# Editing a nanobody against a sulfur carrier protein

The starting design is a 123-residue nanobody that sets all three of its binding loops against the molybdopterin synthase sulfur carrier subunit from Alphaproteobacteria. Every structure here is a computed model, and every outcome is a prediction rather than a measurement.

Target sequence: MVAVTLWSSLTRFTDGAREVEVQADTVGGVLDGLVADYPGLKPILDSGVSVVVDGEVAPNRHAPVPEGAEVYLMQRLKGG

Starting nanobody: QVQLVESGGGLVQAGGSLRLSCAASGRGAFFLSMAWFRQAPGKEREFVAAVDILGGTNYADSVKGRFTISRDNAKNTVFLQMNSLKPEDTAVYYCAAGKVNDDPPSPGTYEYWGQGTQVTVSS

The predicted pose of the binder on its target:
Amino acid sequence: MVAVTLWSSLTRFTDGAREVEVQADTVGGVLDGLVADYPGLKPILDSGVSVVVDGEVAPNRHAPVPEGAEVYLMQRLKGG
Amino acid sequence: QVQLVESGGGLVQAGGSLRLSCAASGRGAFFLSMAWFRQAPGKEREFVAAVDILGGTNYADSVKGRFTISRDNAKNTVFLQMNSLKPEDTAVYYCAAGKVNDDPPSPGTYEYWGQGTQVTVSS
Repeated sequence: MVAVTLWSSLTRFTDGAREVEVQADTVGGVLDGLVADYPGLKPILDSGVSVVVDGEVAPNRHAPVPEGAEVYLMQRLKGG
Repeated sequence: QVQLVESGGGLVQAGGSLRLSCAASGRGAFFLSMAWFRQAPGKEREFVAAVDILGGTNYADSVKGRFTISRDNAKNTVFLQMNSLKPEDTAVYYCAAGKVNDDPPSPGTYEYWGQGTQVTVSS
């Protein structure tokens, strides 16, 4: 299980939870697990997000997610 | 045990410039977003600018075109370049850091706060 921290506006899709747990060992697995548990997230995740694993931005869906890793979703903002 | 320390405040004439810095220290300091807020006497703390780890920025309308936020990720340091300063920019400026990049940011976005640095703009 890994804990995934969501930015505030996503909590309308997770019953108010800012942190949710998923069982996965890759970034792609995390994203797929989030959609499986909270289908309302799919359009937002499909539009593109960045995933941060233990303080490093993951390069792609294959990036590993160790057991107990801290995982953060990051929306894409202007200027970057 | 994360500490945020602001610097660069002071007294400046209207139309002048100041550059604020905020250095974050402490083990395991990871900040997806860093920001500046300000609070004038008798007013609520208001958002000024934020920058995320990938360089995405957000500015309050009142400072767009005059203020520029930037960060040095290697040093966990955020900067605010303030140009064309006005008396209404007078406030205590607070550095903030957190682990989400809300849009728009709010004070609740941030877990860590500095003690503030005074900026006074005289007419």

Numbering is sequential along each chain, with no antibody scheme. In the nanobody's first loop, CDR1, Phe30 and Leu32 lie against target Tyr72. In CDR2, Asp52, Ile53 and Leu54 gather around target Met74, while Thr57 pairs its backbone with Lys78 in the target's tail. CDR3 reaches target Trp7, Tyr72 and Leu77, and its Asn101 and Asp102 hydrogen-bond to target Gln75 and Ser8, respectively.

Each design is made from, and compared with, the best one so far, called the reference.

Design 1. The nanobody takes isoleucine in place of Asp52 and phenylalanine in place of Ile53, both originally touching target Met74. Predicted binding is weaker. No reliable pose emerges, so crowding around the methionine is only a guess.

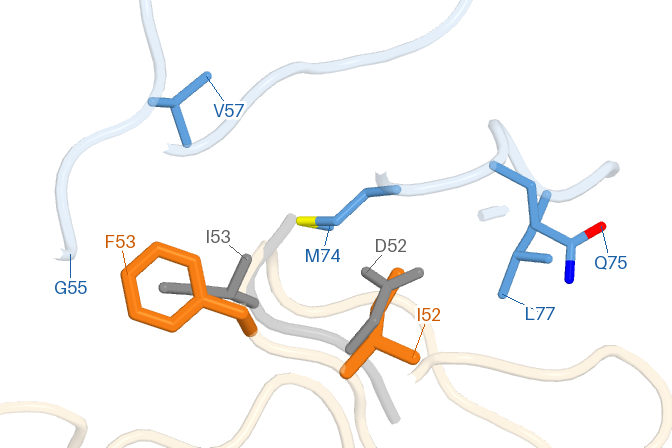
Isoleucine for Asp52 and phenylalanine for Ile53 near target Met74, with old side chains gray, new ones orange and target residues blue. Here and below, any dashes link polar atoms that lie close in one sampled model; the description keeps to bonds found in a majority of the models.

Design 2. Histidine goes in place of Phe30, which rests on target Val52, Gly55 and Tyr72, and leucine in place of Asp102, the partner of target Ser8. The design ranks far lower and cannot be placed with confidence. Leucine's side chain cannot hydrogen-bond and histidine is more polar than phenylalanine, so either could be responsible.

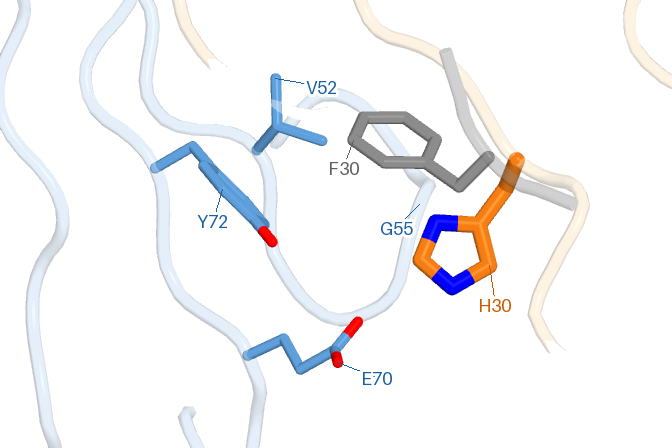
Histidine for Phe30, beside target Val52, Gly55 and Tyr72.

Design 3. This design has alanine in place of Asp52, next to target Met74, and isoleucine in place of Thr57, whose backbone bonds to target Lys78. It underperforms badly in silico. Without a trustworthy pose, the contacts offer no explanation.

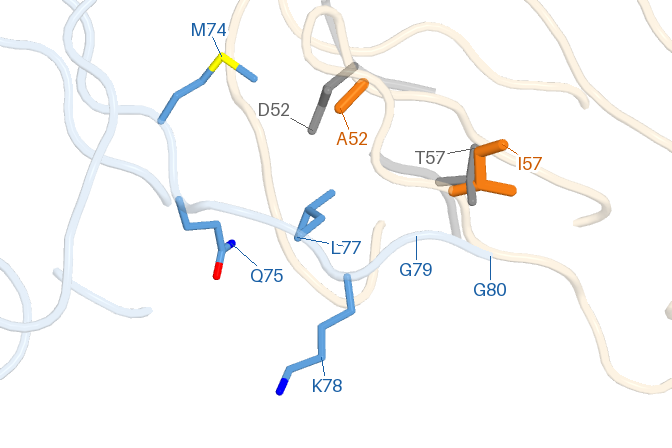
Alanine for Asp52 and isoleucine for Thr57, with target Met74 and Lys78.

Design 4. The edits are tryptophan in place of Leu32, which touches target Tyr72 and Met74, and valine in place of Leu54, also on Met74. By the model, the result is far less likely to bind. Its placement is uncertain, but tryptophan may be too large for the leucine's space.

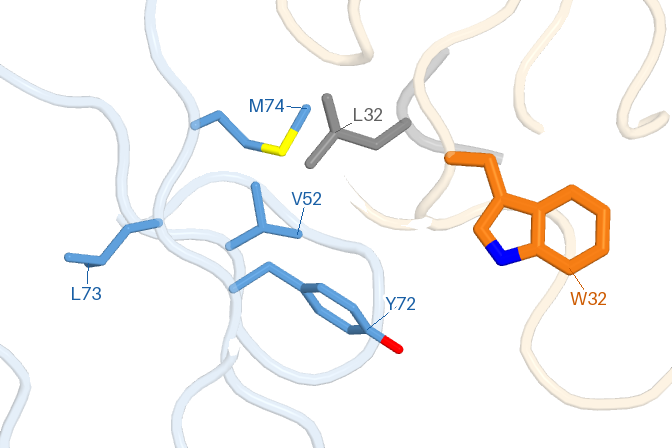
Tryptophan for Leu32, near target Tyr72 and Met74.

Design 5. Valine in place of Leu32 shortens a side chain lying on target Tyr72 and Met74, and serine in place of Asp102 alters the partner of target Ser8. The pair comes out far behind in the prediction. No dependable pose results; looser packing and lost hydrogen bonds are both plausible causes.

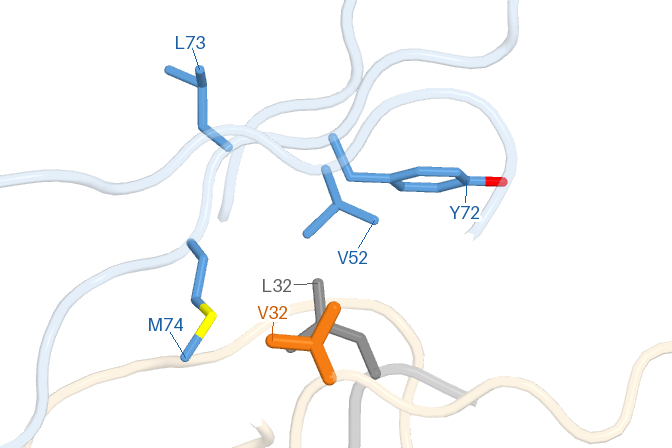
Valine for Leu32, near target Val52, Tyr72 and Met74.

Design 6. The only edit is leucine in place of Phe30, the ring against target Val52, Gly55 and Tyr72. It ranks about the same, and the reference stays. Leucine retains only the Gly55 contact, which suggests that the ring's other contacts are dispensable.

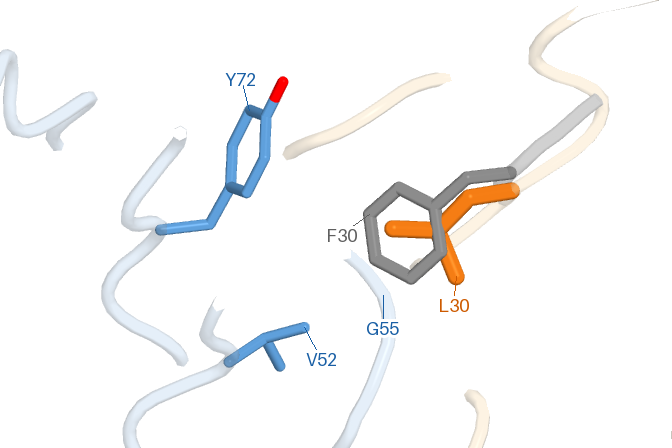
Leucine for Phe30, with target Val52, Gly55 and Tyr72.

Design 7. Two neighbors of target Met74 change, with tryptophan in place of Asp52 and isoleucine in place of Leu54. Predicted binding is stronger, and this becomes the reference. Both new residues touch Met74, and Ile54 adds target Val57. The pose shifts: binder Phe30 gains target Asp54 and Glu70, leaving target Val52 to binder Leu32, while binder Ile53 and Val100 lose target Met74 and Trp7. Fuller nonpolar packing may help, though neither edit is tested alone.

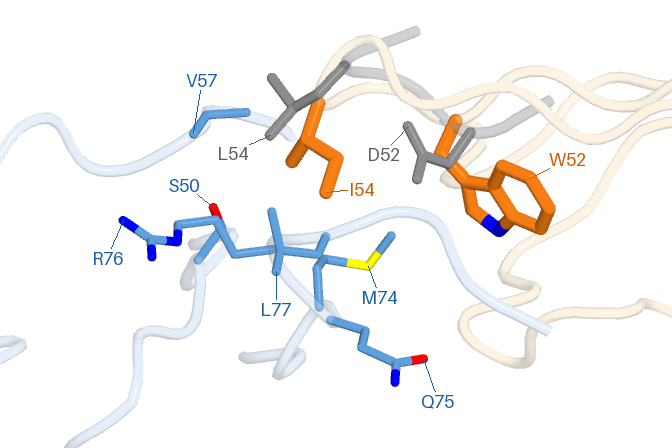
Tryptophan for Asp52 and isoleucine for Leu54, around target Val57, Met74 and Leu77.

Design 8. Proline goes in place of Ile54, which contacts target Val57 and Met74, and aspartate in place of Asn58, which has no lasting contact. The design ranks far lower, and its pose is unresolved. Proline restricts the backbone and might distort CDR2.

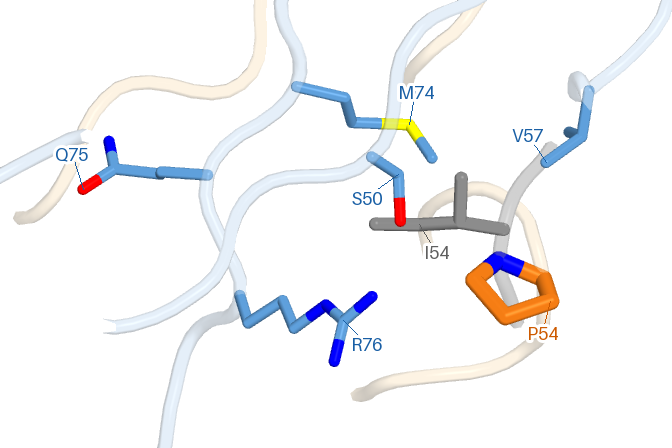
Proline for Ile54, near target Val57 and Met74.

Design 9. Aspartate comes in place of Phe30, now against target Asp54, Gly55, Glu70 and Tyr72, and serine in place of Asp102, which bonds to target Ser8 and forms a salt bridge with target Arg18. Predicted binding is much weaker, with no convincing pose. Repulsion from the target's acidic residues could compound the loss of Asp102's bonds.

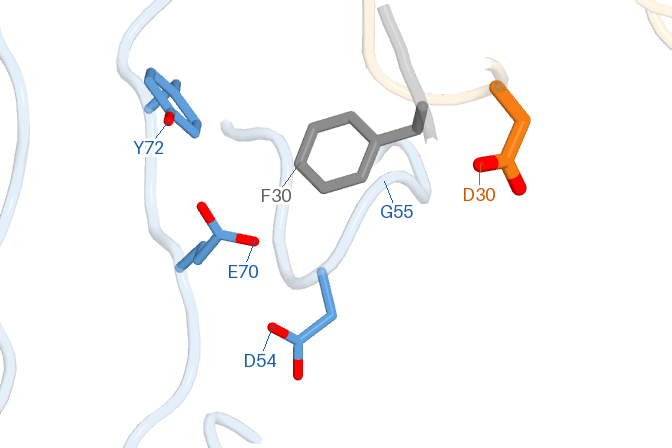
Aspartate for Phe30, laid onto the earlier design's pose beside target Asp54, Glu70 and Tyr72.

Design 10. Glutamate in place of Phe30 changes that same ring alone. The design underperforms in silico. Binder Ile54 picks up target Ser50, but Glu30 loses the ring's packing and sits near target Glu70. Since leucine is tolerated here in design 6, like charges are the likelier problem.

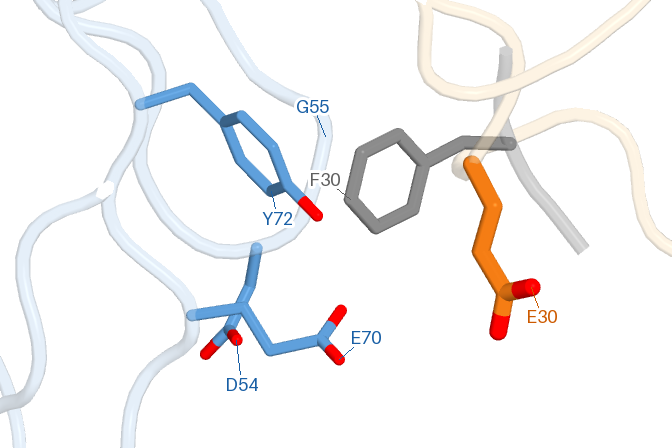
Glutamate for Phe30, with target Asp54, Glu70 and Tyr72.

Design 11. The nanobody gets tyrosine in place of Thr57, now only grazing target Lys78, and glutamate in place of Pro107, which makes no regular contact. It comes out ahead in the prediction, and both edits carry forward. Tyr57 restores the backbone bond to Lys78 and leans on target Gly79, while binder Ile54 gains target Ser50. A better hold on the tail is a plausible reason, although Glu107, still without a partner, could act indirectly.

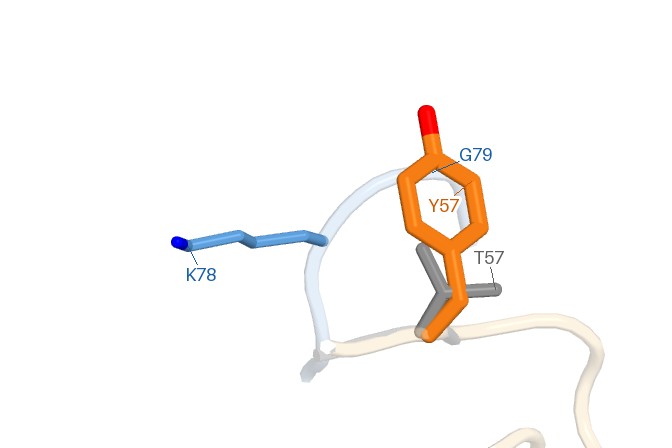
Tyrosine for Thr57, alongside target Lys78 and Gly79.

Design 12. Leucine goes in place of Ile54, which touches target Ser50, Val57, Met74 and Leu77, and aspartate in place of Tyr57, on the target's tail. This ranks far lower. Leu54 keeps only Val57 and Met74, Asp57 lets go of the tail, and several other contacts revert to their starting pattern. Either local loss could account for the drop.

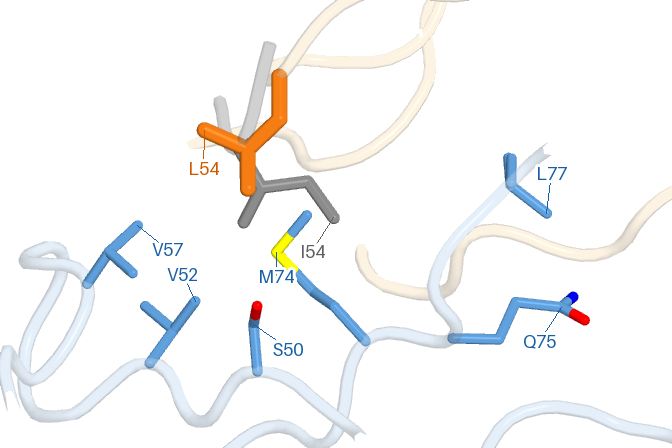
Leucine for Ile54, among target Ser50, Val57, Met74 and Leu77.

Design 13. The edits are serine in place of the binder's Gly55, which brushes the target's tail, and arginine in place of Lys99, which pairs with target Glu70 and lies on Tyr72. The model finds this less likely to bind. Arginine keeps both interactions and serine loses just a faint touch on target Lys78, so the contacts explain little.

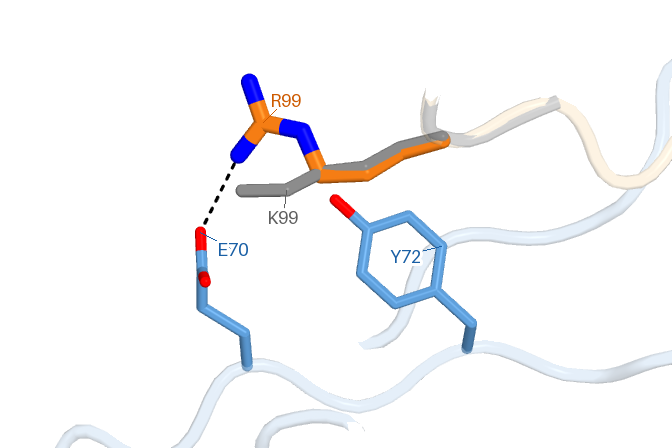
Arginine for Lys99, with target Glu70 and Tyr72.

Design 14. Phenylalanine comes in place of Ile54, on the patch around target Met74, and asparagine in place of Asp102, the partner of target Ser8 and Arg18. Predicted binding is far weaker, and the model settles on no clear pose. The ring may be too bulky, or the missing charge may matter.

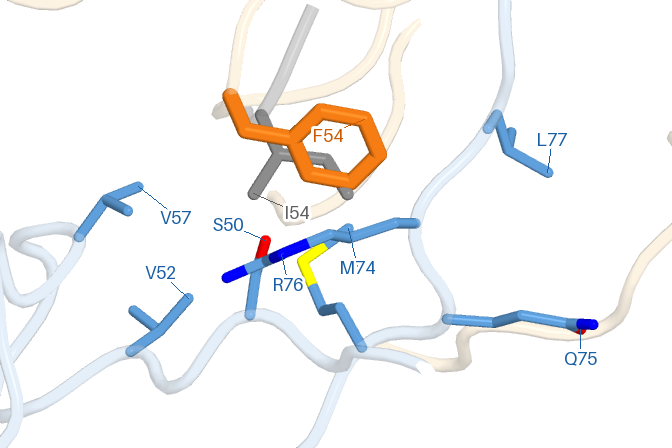
Phenylalanine for Ile54, near target Ser50, Val57 and Met74.

Design 15. Aspartate in place of Trp52, which covers target Met74 and Leu77, restores the starting residue. It outperforms the reference in silico and replaces it. Asp52 still touches Met74, binder Ile53 regains that contact, and binder Ile54 reaches target Gly80. Binder Phe30 moves from the acidic pair back to target Val52. The smaller residue perhaps lets the loops settle, and the gain in design 7 may owe more to isoleucine than to tryptophan.

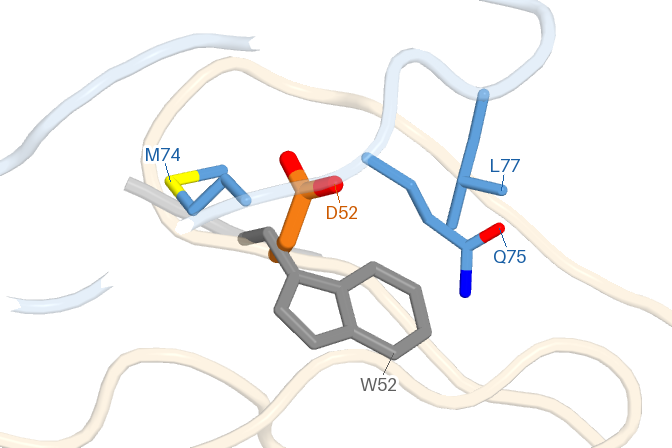
Aspartate for Trp52, beside target Met74, Gln75 and Leu77.

Design 16. This design has phenylalanine in place of Ile53, against target Val57 and Met74, and leucine in place of Asp102, bonded to target Ser8. It falls far behind in the prediction and lacks a reliable pose. Crowding or lost hydrogen bonds could explain it, but neither edit is ever isolated.

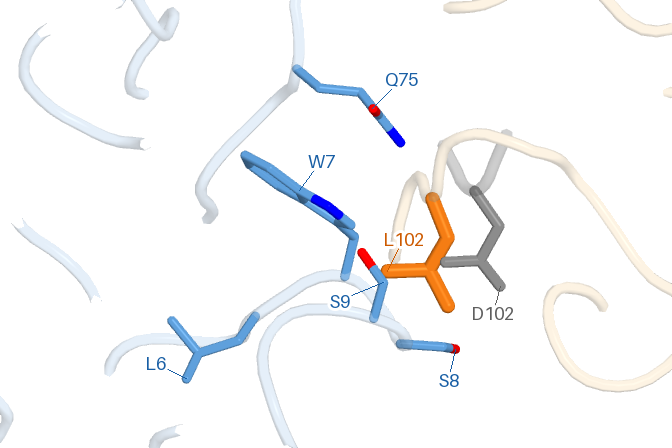
Leucine for Asp102, laid onto the earlier design's pose near target Trp7 and Ser8.

Design 17. Aspartate goes in place of Ser106, a CDR3 residue with no consistent target contact. Predicted binding is essentially unchanged, and the edit is not kept. Asp106 finds no partner either, which probably explains the indifference.

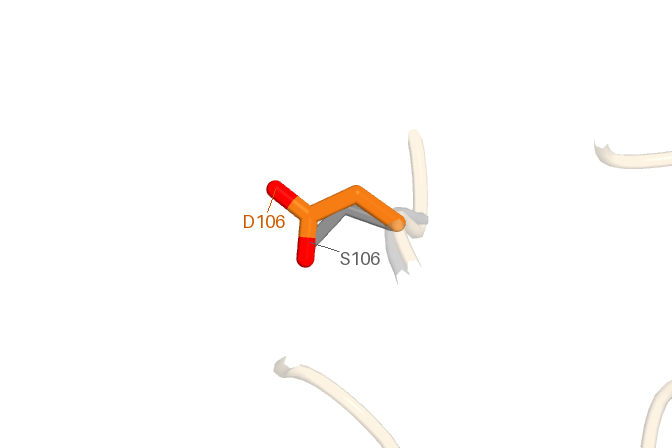
Aspartate for Ser106, with no target residue close enough to draw.

Design 18. Phenylalanine comes in place of Tyr57, on target Lys78 and Gly79, and leucine in place of Asn101, which hydrogen-bonds to target Gln75 and touches Met74 and Leu77. The design ranks much lower. In a shifted pose, Phe57 touches target Gly79 and Gly80 without the Lys78 bond, and Leu101 meets target Thr5, Leu6, Trp7, Tyr72 and Met74 without the Gln75 bonds. The added packing apparently cannot make up for those hydrogen bonds.

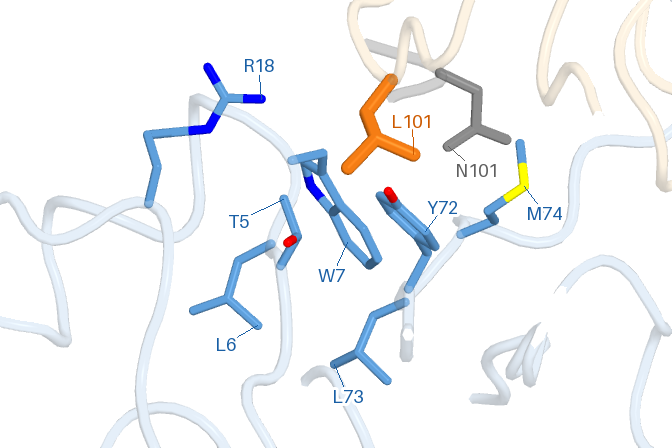
Leucine for Asn101, among target Thr5, Trp7, Tyr72 and Met74.

Design 19. Lysine in place of Asn101 changes only the partner of target Gln75. By the model, binding is far less likely, and no pose is credible. A long, charged side chain probably cannot reproduce the short amide's bond to the target backbone.

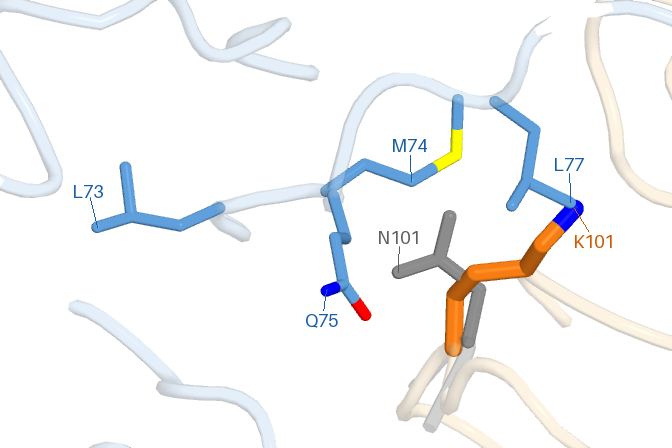
Lysine for Asn101, near target Met74, Gln75 and Leu77.

The best overall is design 15, which has a confidently modeled interface and ranks far higher than the start. It carries isoleucine in place of Leu54, tyrosine in place of Thr57 and glutamate in place of Pro107.

Final nanobody: QVQLVESGGGLVQAGGSLRLSCAASGRGAFFLSMAWFRQAPGKEREFVAAVDIIGGYNYADSVKGRFTISRDNAKNTVFLQMNSLKPEDTAVYYCAAGKVNDDPPSEGTYEYWGQGTQVTVSS

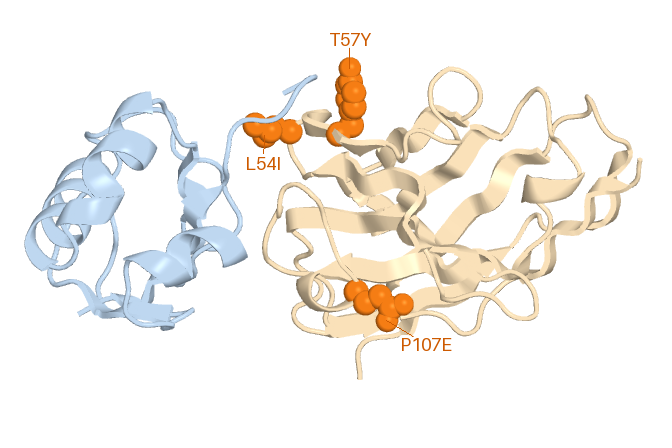
The final complex, with the target pale blue, the binder pale orange and side chains that differ from the start as orange spheres.

The predictions favor a binder that covers target Tyr72 and Met74 with mid-sized nonpolar side chains: leucine at binder position 32 and isoleucine at 53 and 54. Position 30 accepts phenylalanine or leucine, and at 52 aspartate outperforms tryptophan once the other edits are present.

Around that patch, they favor hydrogen bonds from binder Asn101 to target Gln75, from binder Asp102 to target Ser8, and from the backbone of binder Tyr57 to target Lys78. The case for Asn101 is the most direct. Every design that replaces Asp102 ranks far lower, but each carries a second edit, and the benefit of Tyr57 is never separated from Glu107.

The predictions argue against negative charge at binder position 30, near target Glu70, and against lysine at 101. More tentatively, because these edits come in pairs, they suggest avoiding a resized Leu32, phenylalanine at 53 or 54, proline at 54, aspartate at 57, and leucine where CDR3 needs a short polar side chain.